Designing a minibinder against an ArpU family phage transcriptional regulator

The starting design is a 94-residue helical minibinder, modelled with its fourth and fifth helices lying against an ArpU family phage transcriptional regulator, or possibly one domain of it. Every structure and every verdict on binding here is computed, not measured.

Target: MVRATRYFSPIDHDKTIENAKEVLGNYWHHKRLAQRTKIVLRSPVMDGMPKSPSYGNKAEDKLVSHADELYYIACCEGAIESIENEDYRIILVESYLTPKTTRKSSLQLAAHLHVDRTTLWRQTQEALYAFAEICPLVKLDATSVQQ

Starting design: SDRDRDRDRDRDRSRTIKFFRKFFRKNPKEFRKILEARDAEAFMDAIDKIMKKKKVKKEDRLDFGMNAVKAYFAEFGVPPDLFREMVILVVLRV

Predicted structure:
């Protein structure tokens, strides 16, 4: 009988990885929104210009939205930083946090890490799962058995 | 070059976050108490004192305050509602 050294739970590993990909795939959307709002918040127009005749809740909504954007970014970056494996951190930073215009191709990244592309693919899946276990934005599906 | 200035800003951000994480670790009782009480005003009062002590330039205060919030989140896992309040106070009091 093969001894199982893993958690008992029938975790949907592939779905968990897909959820992590979705969270990290939205990172740049939130980062660009945060940069946009930061420019507006620093503007002299914010400090001295009359506000829209709309009720002041609109200004509060922008600030709340900005805070939520920053929270999303902080969760992604903090979870990646907390991963012990340095190669996993490099893979996730390059694949998701680096701008698409300067991002290494999978071939370039495999070469950088001195691995073949099959090994890079496997390590990427492992890195995404490690991210999912730490990031509060990623829901861990299929852990209902221990509930 | 604009890319070099962006890299310098990222490096300065990393330094500020390291500073605050170390600062919070040295004062864990105070900042754990702030977290448990959800006291975003007390947090901001503490950050204001640090800004004054370090003579943080007015144009740098927003980034400095936001990096403090990020470092606090990294050390204590701040709930989203408190995180939001802290961000709002940084913007309003900078």
């Amino acid at each position: 009988m093969v001894r199982a050294t893993r958690y008992f739970s029938p975790i949907d590993h592939d779905k968990t990885i897909e959820n992590a990909k979705e969270v990290l795939g939205n990172y740049w959307h939130h980062k660009r929104l945060a940069q946009r709002t930061k420019i507006v918040l620093r503007s002299p127009v914010m400090d001295g210009m009359p506000k829209s005749p709309s009720y002041g809740n609109k200004a509060e909504d922008k600030l709340v939205s900005h805070a939520d954007e920053l929270y999303y970014i902080a969760c992604c970056e903090g979870a990646i930083e907390s991963i012990e494996n340095e190669d996993y951190r490099i893979i996730l930073v390059e694949s998701y946090l680096t701008p698409k215009t300067t991002r290494k191709s999978s071939l370039q990244l495999a070469a950088h890490l001195h691995v073949d592309r099959t090994t890079l693919w496997r390590q990427t899946q492992e890195a995404l799962y490690a991210f999912a276990e730490i990031c509060p934005l990623v829901k861990l599906d299929a852990t209902s058995v221990q509930q | 070059s604009d890319r070099d200035r962006d890299r310098d800003r990222d490096r300065d951000r990393s330094r500020t976050i390291k500073f605050f994480r170390k600062f919070f670790r040295k004062n864990p009782k105070e900042f754990r108490k702030i977290l448990e009480a959800r006291d975003a005003e007390a947090f901001m009062d503490a950050i204001d004192k640090i800004m004054k002590k370090k003579k943080v330039k007015k144009e740098d205060r927003l980034d400095f305050g936001m990096n403090a919030v990020k470092a606090y989140f990294a050390e204590f896992g701040v709930p989203p509602d408190l995180f939001r309040e802290m961000v709002i106070l940084v913007v309003l009091r900078v």

The binder's Met66, Phe73, Phe83 and Val87 cover a largely nonpolar helical face formed by the target's Ala67, Leu70, Tyr71, Ala74 and Cys75. Around it, salt bridges reach the target's Lys38, Arg42, Asp68, Glu77 and Glu81. Each variant is built on the incumbent, the best design so far, and compared with it.

1. Q: The binder's Met66 rests on target Leu70, and its Phe73 on target Tyr71, Ala74 and Cys75. What follows from changing Met66 to Ala and Phe73 to Ala? A: The variant is less likely to bind, by the model, and is dropped. No reliable pose emerges. Two methyl groups probably bury too little of the nonpolar face, though the changes cannot be judged separately.

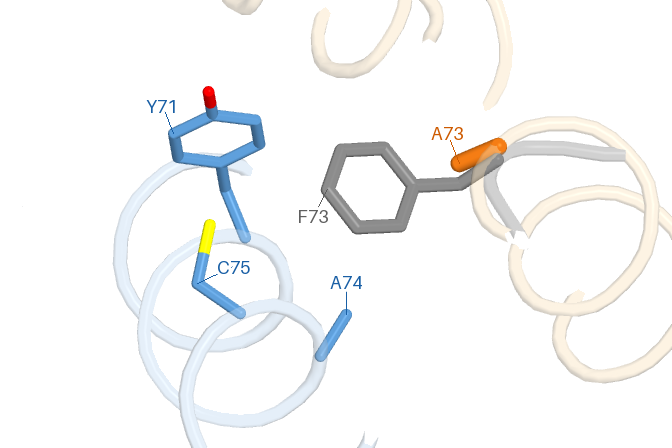
Phe73 to Ala, laid onto the earlier pose by target Tyr71, Ala74 and Cys75, with the old side chain gray, the new one orange and target residues blue. Each close-up shows one of several predicted models, with close polar atoms joined by dashes; the description keeps to bonds found in a majority of the models.

2. Q: In helix 5, binder Arg84 lies against target Val64 and Ala67 and forms a salt bridge with Asp68. How does Arg84 to Ile fare? A: It is a predicted loss, so Arg84 stays. Again the model cannot place the binder with confidence. Isoleucine may suit the nonpolar neighbours, but it has neither the reach nor the charge to pair with an aspartate.

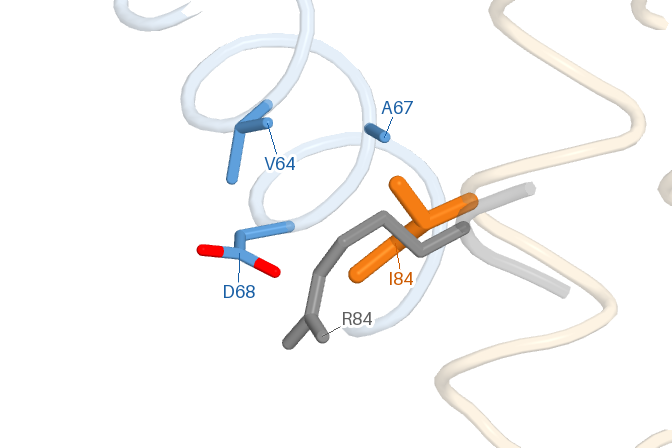
Arg84 to Ile, near target Val64, Ala67 and Asp68.

3. Q: Binder Phe83, also in helix 5, touches target Leu70, Tyr71 and Ala74. What does Phe83 to Leu do? A: It brings a large predicted gain, and this variant becomes the incumbent. Leu83 touches only Tyr71, and the pose shifts. Binder Leu62 moves from target Arg42 to Lys38, binder Ile17 meets target Glu81, and binder Lys70 meets target Ala74. Meanwhile binder Asp63 loses its bridge to Arg42, and binder Phe73 leaves Tyr71. The smaller side chain plausibly lets the whole binder settle into a better fit.

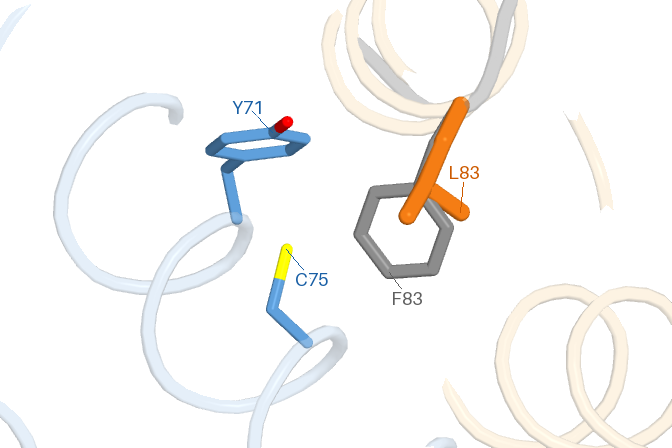
Phe83 to Leu, with the old binder laid onto the new pose, by target Tyr71 and Cys75.

4. Q: In this pose, binder Arg9 in helix 1 has no lasting target contact, and binder Arg84 leans on target Tyr71. What about Arg9 to Gln with Arg84 to Ile? A: Predicted affinity is much lower, and neither change is kept. Gln9 stays clear of the target, Ile84 still touches Tyr71, and binder Arg13 gains a bridge to target Glu77. These contacts do not explain the drop. Suspicion falls on Ile84, which also lost on its own in the starting design.

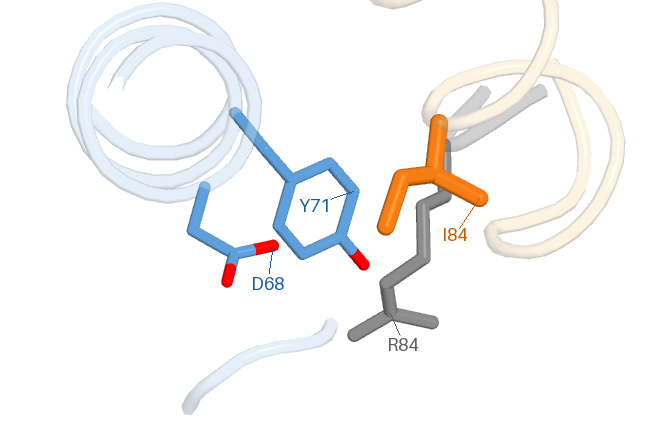
Arg84 to Ile, beside target Asp68 and Tyr71.

5. Q: Binder Arg38 sits in a loop with no regular target contact, while binder Lys70 in helix 4 lies on target Ala74 and Glu77 and pairs with the latter's charge. What comes of Arg38 to Glu and Lys70 to Ile? A: The variant is a better predicted binder and takes over as incumbent with both changes. Glu38 makes no lasting contact, and Ile70 keeps the packing without the salt bridge. Binder Arg13 now pairs with Glu77, binder Phe73 gains target Ile134, and binder Ala74 loses target Ser82. Isoleucine may cover this spot better while arginine supplies the charge, but the loop change could also contribute.

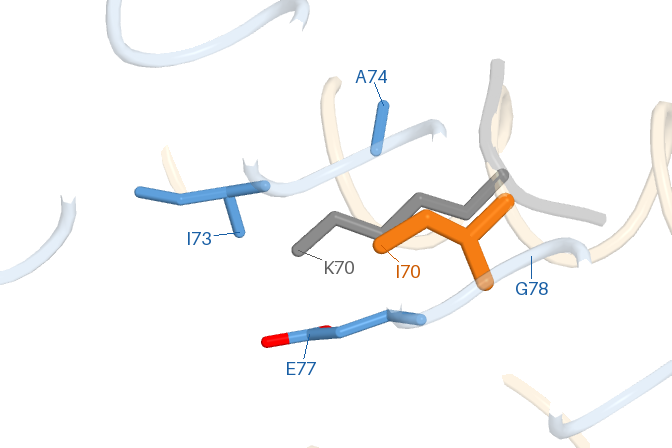
Lys70 to Ile, among target Ile73, Ala74, Glu77 and Gly78.

6. Q: Binder Leu83 presses on target Tyr71. What happens with Leu83 to Val? A: By the model, binding becomes far less likely, and leucine stays. No dependable pose is found. Valine is shorter and branches next to the backbone, so it probably fills the space poorly.

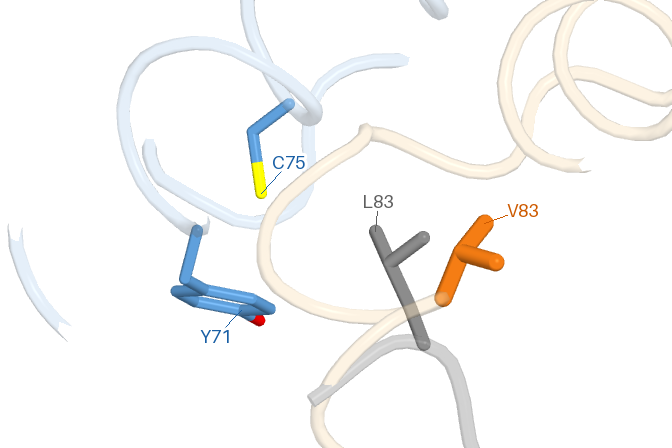
Leu83 to Val, laid onto the earlier pose, by target Tyr71 and Cys75.

7. Q: At that same contact with target Tyr71, how does binder Leu83 to Thr compare? A: This is a large predicted loss, and the incumbent stands. Thr83 still touches Tyr71, but binder Phe73 loses target Ile134. Threonine shares valine's short, branched shape and adds a hydroxyl, which suggests that leucine's length and nonpolar tip matter here.

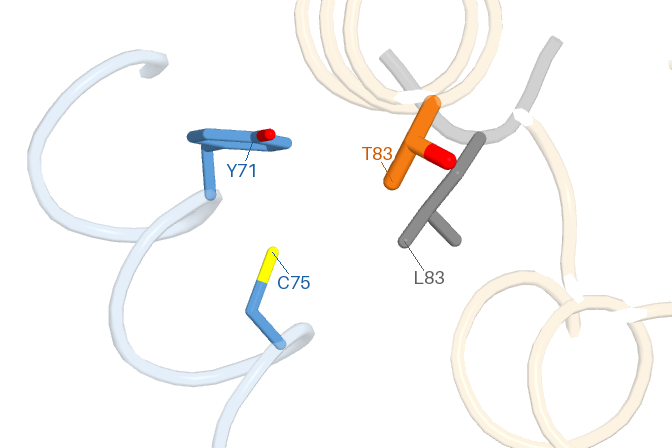
Leu83 to Thr, beside target Tyr71 and Cys75.

8. Q: Binder Leu62 in helix 4 touches target Lys38 and Leu70, and binder Pro80 in helix 5 touches target Pro136. What is the effect of Leu62 to Gln with Pro80 to Leu? A: The result is a poorer predicted binder, and it is set aside. Gln62 keeps Leu70 and trades Lys38 for packing and a hydrogen bond with His66. Leu80 still meets Pro136, and binder Arg3 picks up target Thr102. The cost may lie in a polar group beside Leu70, in losing the rigid proline, or in both.

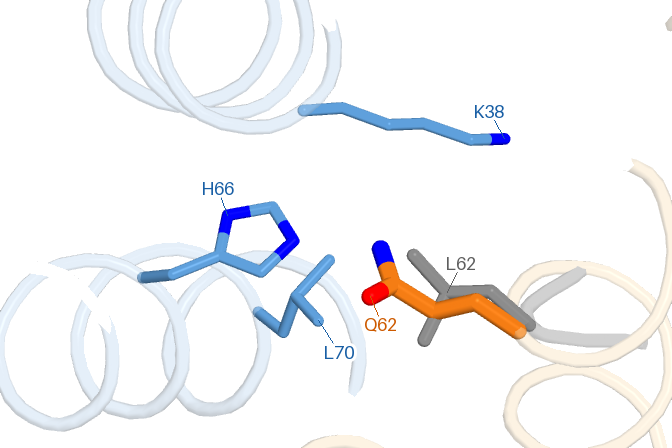
Leu62 to Gln, near target Lys38, His66 and Leu70.

9. Q: Binder Glu59 in helix 4 has a backbone hydrogen bond with target Arg42. Does Glu59 to Asp matter? A: Predicted affinity is about the same, so Glu59 remains. Asp59 forms a salt bridge with Arg42 instead. One polar contact replaces another, apparently of similar worth.

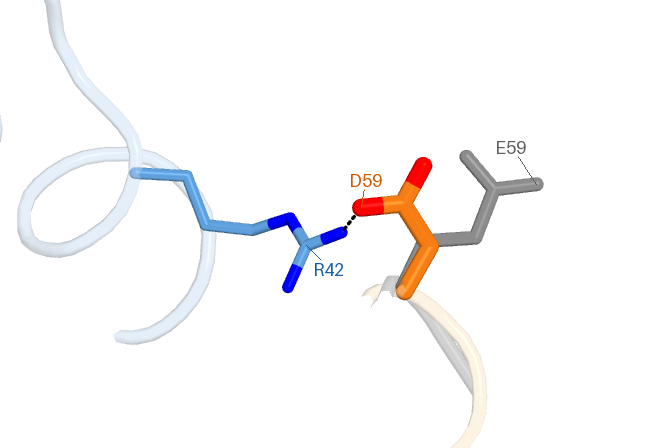
Glu59 to Asp, with target Arg42.

10. Q: Binder Pro80 nestles against target Pro136. What does the model make of Pro80 to Tyr? A: It gives a much poorer predicted binder, and proline is retained. Tyr80 contacts target Tyr71 rather than Pro136, and binder Leu62 gains target His66. Both variants with a larger residue here lose ground, so proline's compactness or its hold on the backbone may be important.

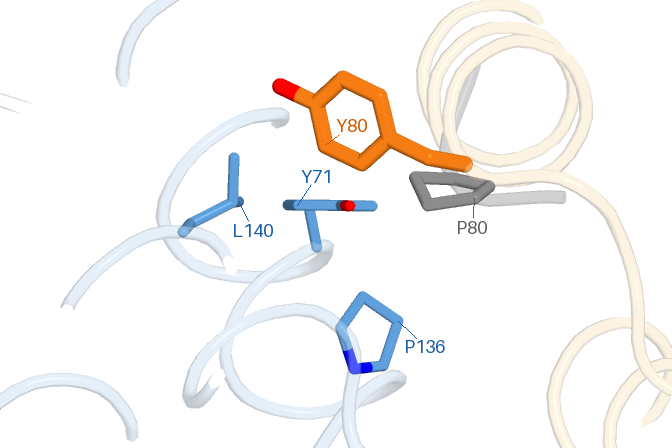
Pro80 to Tyr, near target Tyr71, Pro136 and Leu140.

11. Q: Binder Met66 touches target Leu70, and binder Leu83 touches target Tyr71. Where do Met66 to Leu and Leu83 to Phe lead? A: Predicted affinity falls steeply, and both are discarded. Leu66 keeps Leu70, while Phe83 spans Leu70, Tyr71 and Ala74. The pose shifts and starting contacts return: binder Leu62 and Asp63 with target Arg42, and binder Phe73 with Tyr71. Binder Leu62 leaves target Leu70, binder Ile70 leaves target Ala74, and binder Arg21 loses its hydrogen bond to target Glu81's backbone. This mirrors the third variant and points to the ring favoring the earlier pose, though Leu66 is not tested alone.

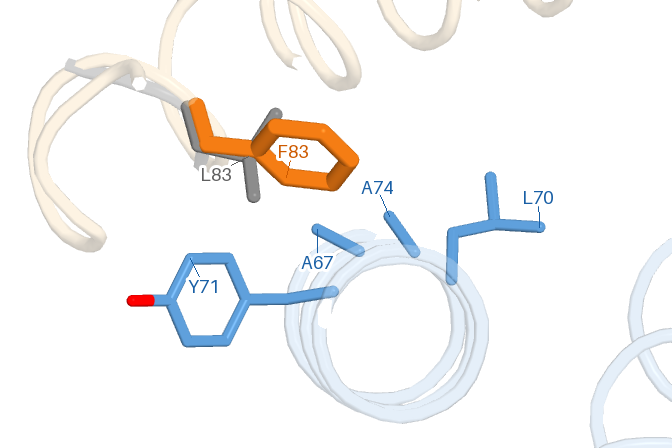
Leu83 to Phe, with the old binder laid onto the new pose, by target Ala67, Leu70, Tyr71 and Ala74.

12. Q: In helix 1, binder Arg13 pairs with target Glu77, and binder Arg21 holds target Glu81 by a salt bridge and a hydrogen bond to its backbone. What results from Arg13 to Asn and Arg21 to Lys? A: The variant is about as likely to bind, by the model, and the incumbent stays. Asn13 has no persistent contact, and Lys21 keeps only the salt bridge. The lost interactions seem to add little, perhaps because water competes for them.

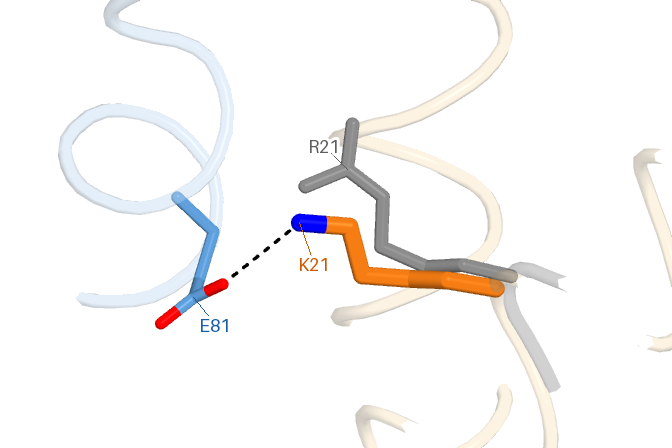
Arg21 to Lys, with target Glu81.

13. Q: In helix 4, binder Phe73 sits among target Cys75, Gly78, Ala79, Ile134 and Pro136, and binder Ala74 touches target Glu81. How do Phe73 to Val and Ala74 to Val turn out? A: The predicted loss is large, so neither goes forward. The model finds no convincing pose. Valine probably cannot fill the ring's hollow, echoing the earlier alanine variant, but Val74 might also crowd Glu81 or weaken the helix.

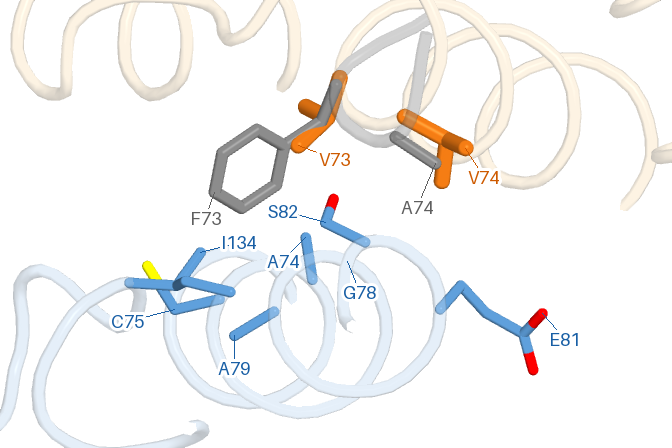
Phe73 to Val and Ala74 to Val, near target Ala74, Cys75, Gly78, Ala79, Glu81, Ser82 and Ile134.

14. Q: Binder Arg13 bridges to target Glu77, while binder Arg84 now bridges to target Asp68 and rests on Tyr71. What about Arg13 to Glu with Arg84 to Lys? A: Predicted affinity is essentially unchanged, and the incumbent is kept. Glu13 makes no steady contact, again suggesting that this bridge is dispensable. Lys84 preserves both of arginine's contacts, so a long, positive side chain seems to supply what isoleucine lacks.

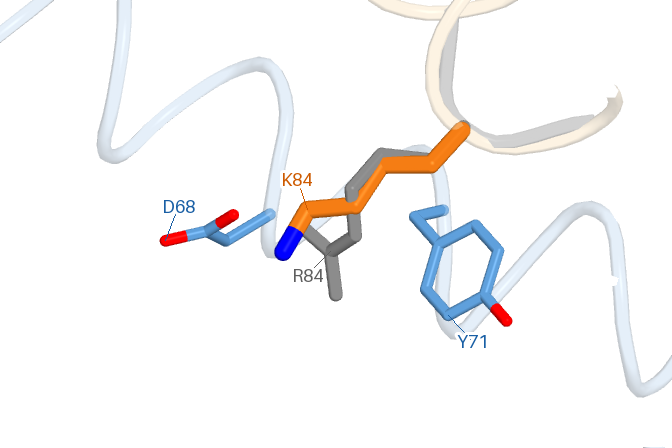
Arg84 to Lys, beside target Asp68 and Tyr71.

15. Q: Binder Ile88 in helix 5 only grazes target Ala67. What does Ile88 to Met do? A: It yields no clear predicted gain or loss, and Ile88 stays. Met88 lies against target Val64 and Ala67, but the added contact may only offset the cost of ordering a flexible side chain.

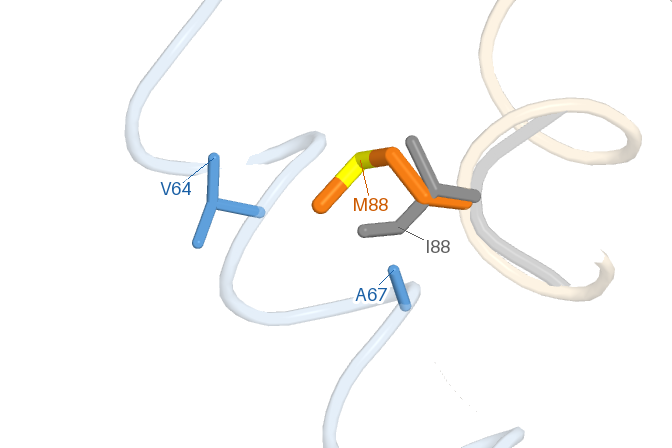
Ile88 to Met, by target Val64 and Ala67.

The best design overall is the fifth variant, carrying Phe83 to Leu, Arg38 to Glu and Lys70 to Ile. It is a far better predicted binder than the start, with a confidently modelled interface.

Final design: SDRDRDRDRDRDRSRTIKFFRKFFRKNPKEFRKILEAEDAEAFMDAIDKIMKKKKVKKEDRLDFGMNAVIAYFAEFGVPPDLLREMVILVVLRV

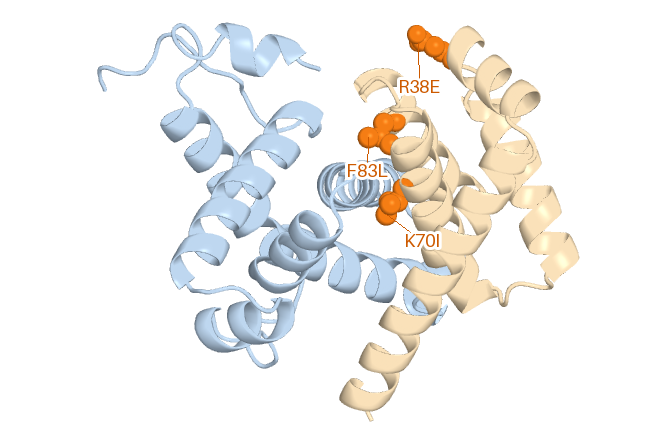
The whole final complex, with the target pale blue, the binder pale orange and side chains that differ from the start as orange spheres.

What does this target want? The predictions favor well-fitted nonpolar side chains along its helical face. The clearest preference is leucine at binder position 83, against target Tyr71. They also appear to favor a large ring at binder 73, in the hollow by target Gly78 and Ile134, and proline at binder 80, against target Pro136. Binder Leu62, Met66, Ile70, Val87 and Val91 complete the cover over target Ala67, Leu70 and Ala74, though none is tested alone.

Among the charges, the predictions favor arginine or lysine at binder 84, beside target Asp68, while binder positions 13, 21 and 59 tolerate the alternatives tried. They argue against phenylalanine, valine or threonine at binder 83, tyrosine at 80, isoleucine at 84 and, less certainly, small residues at 73. Extra contacts alone do not ensure a predicted gain.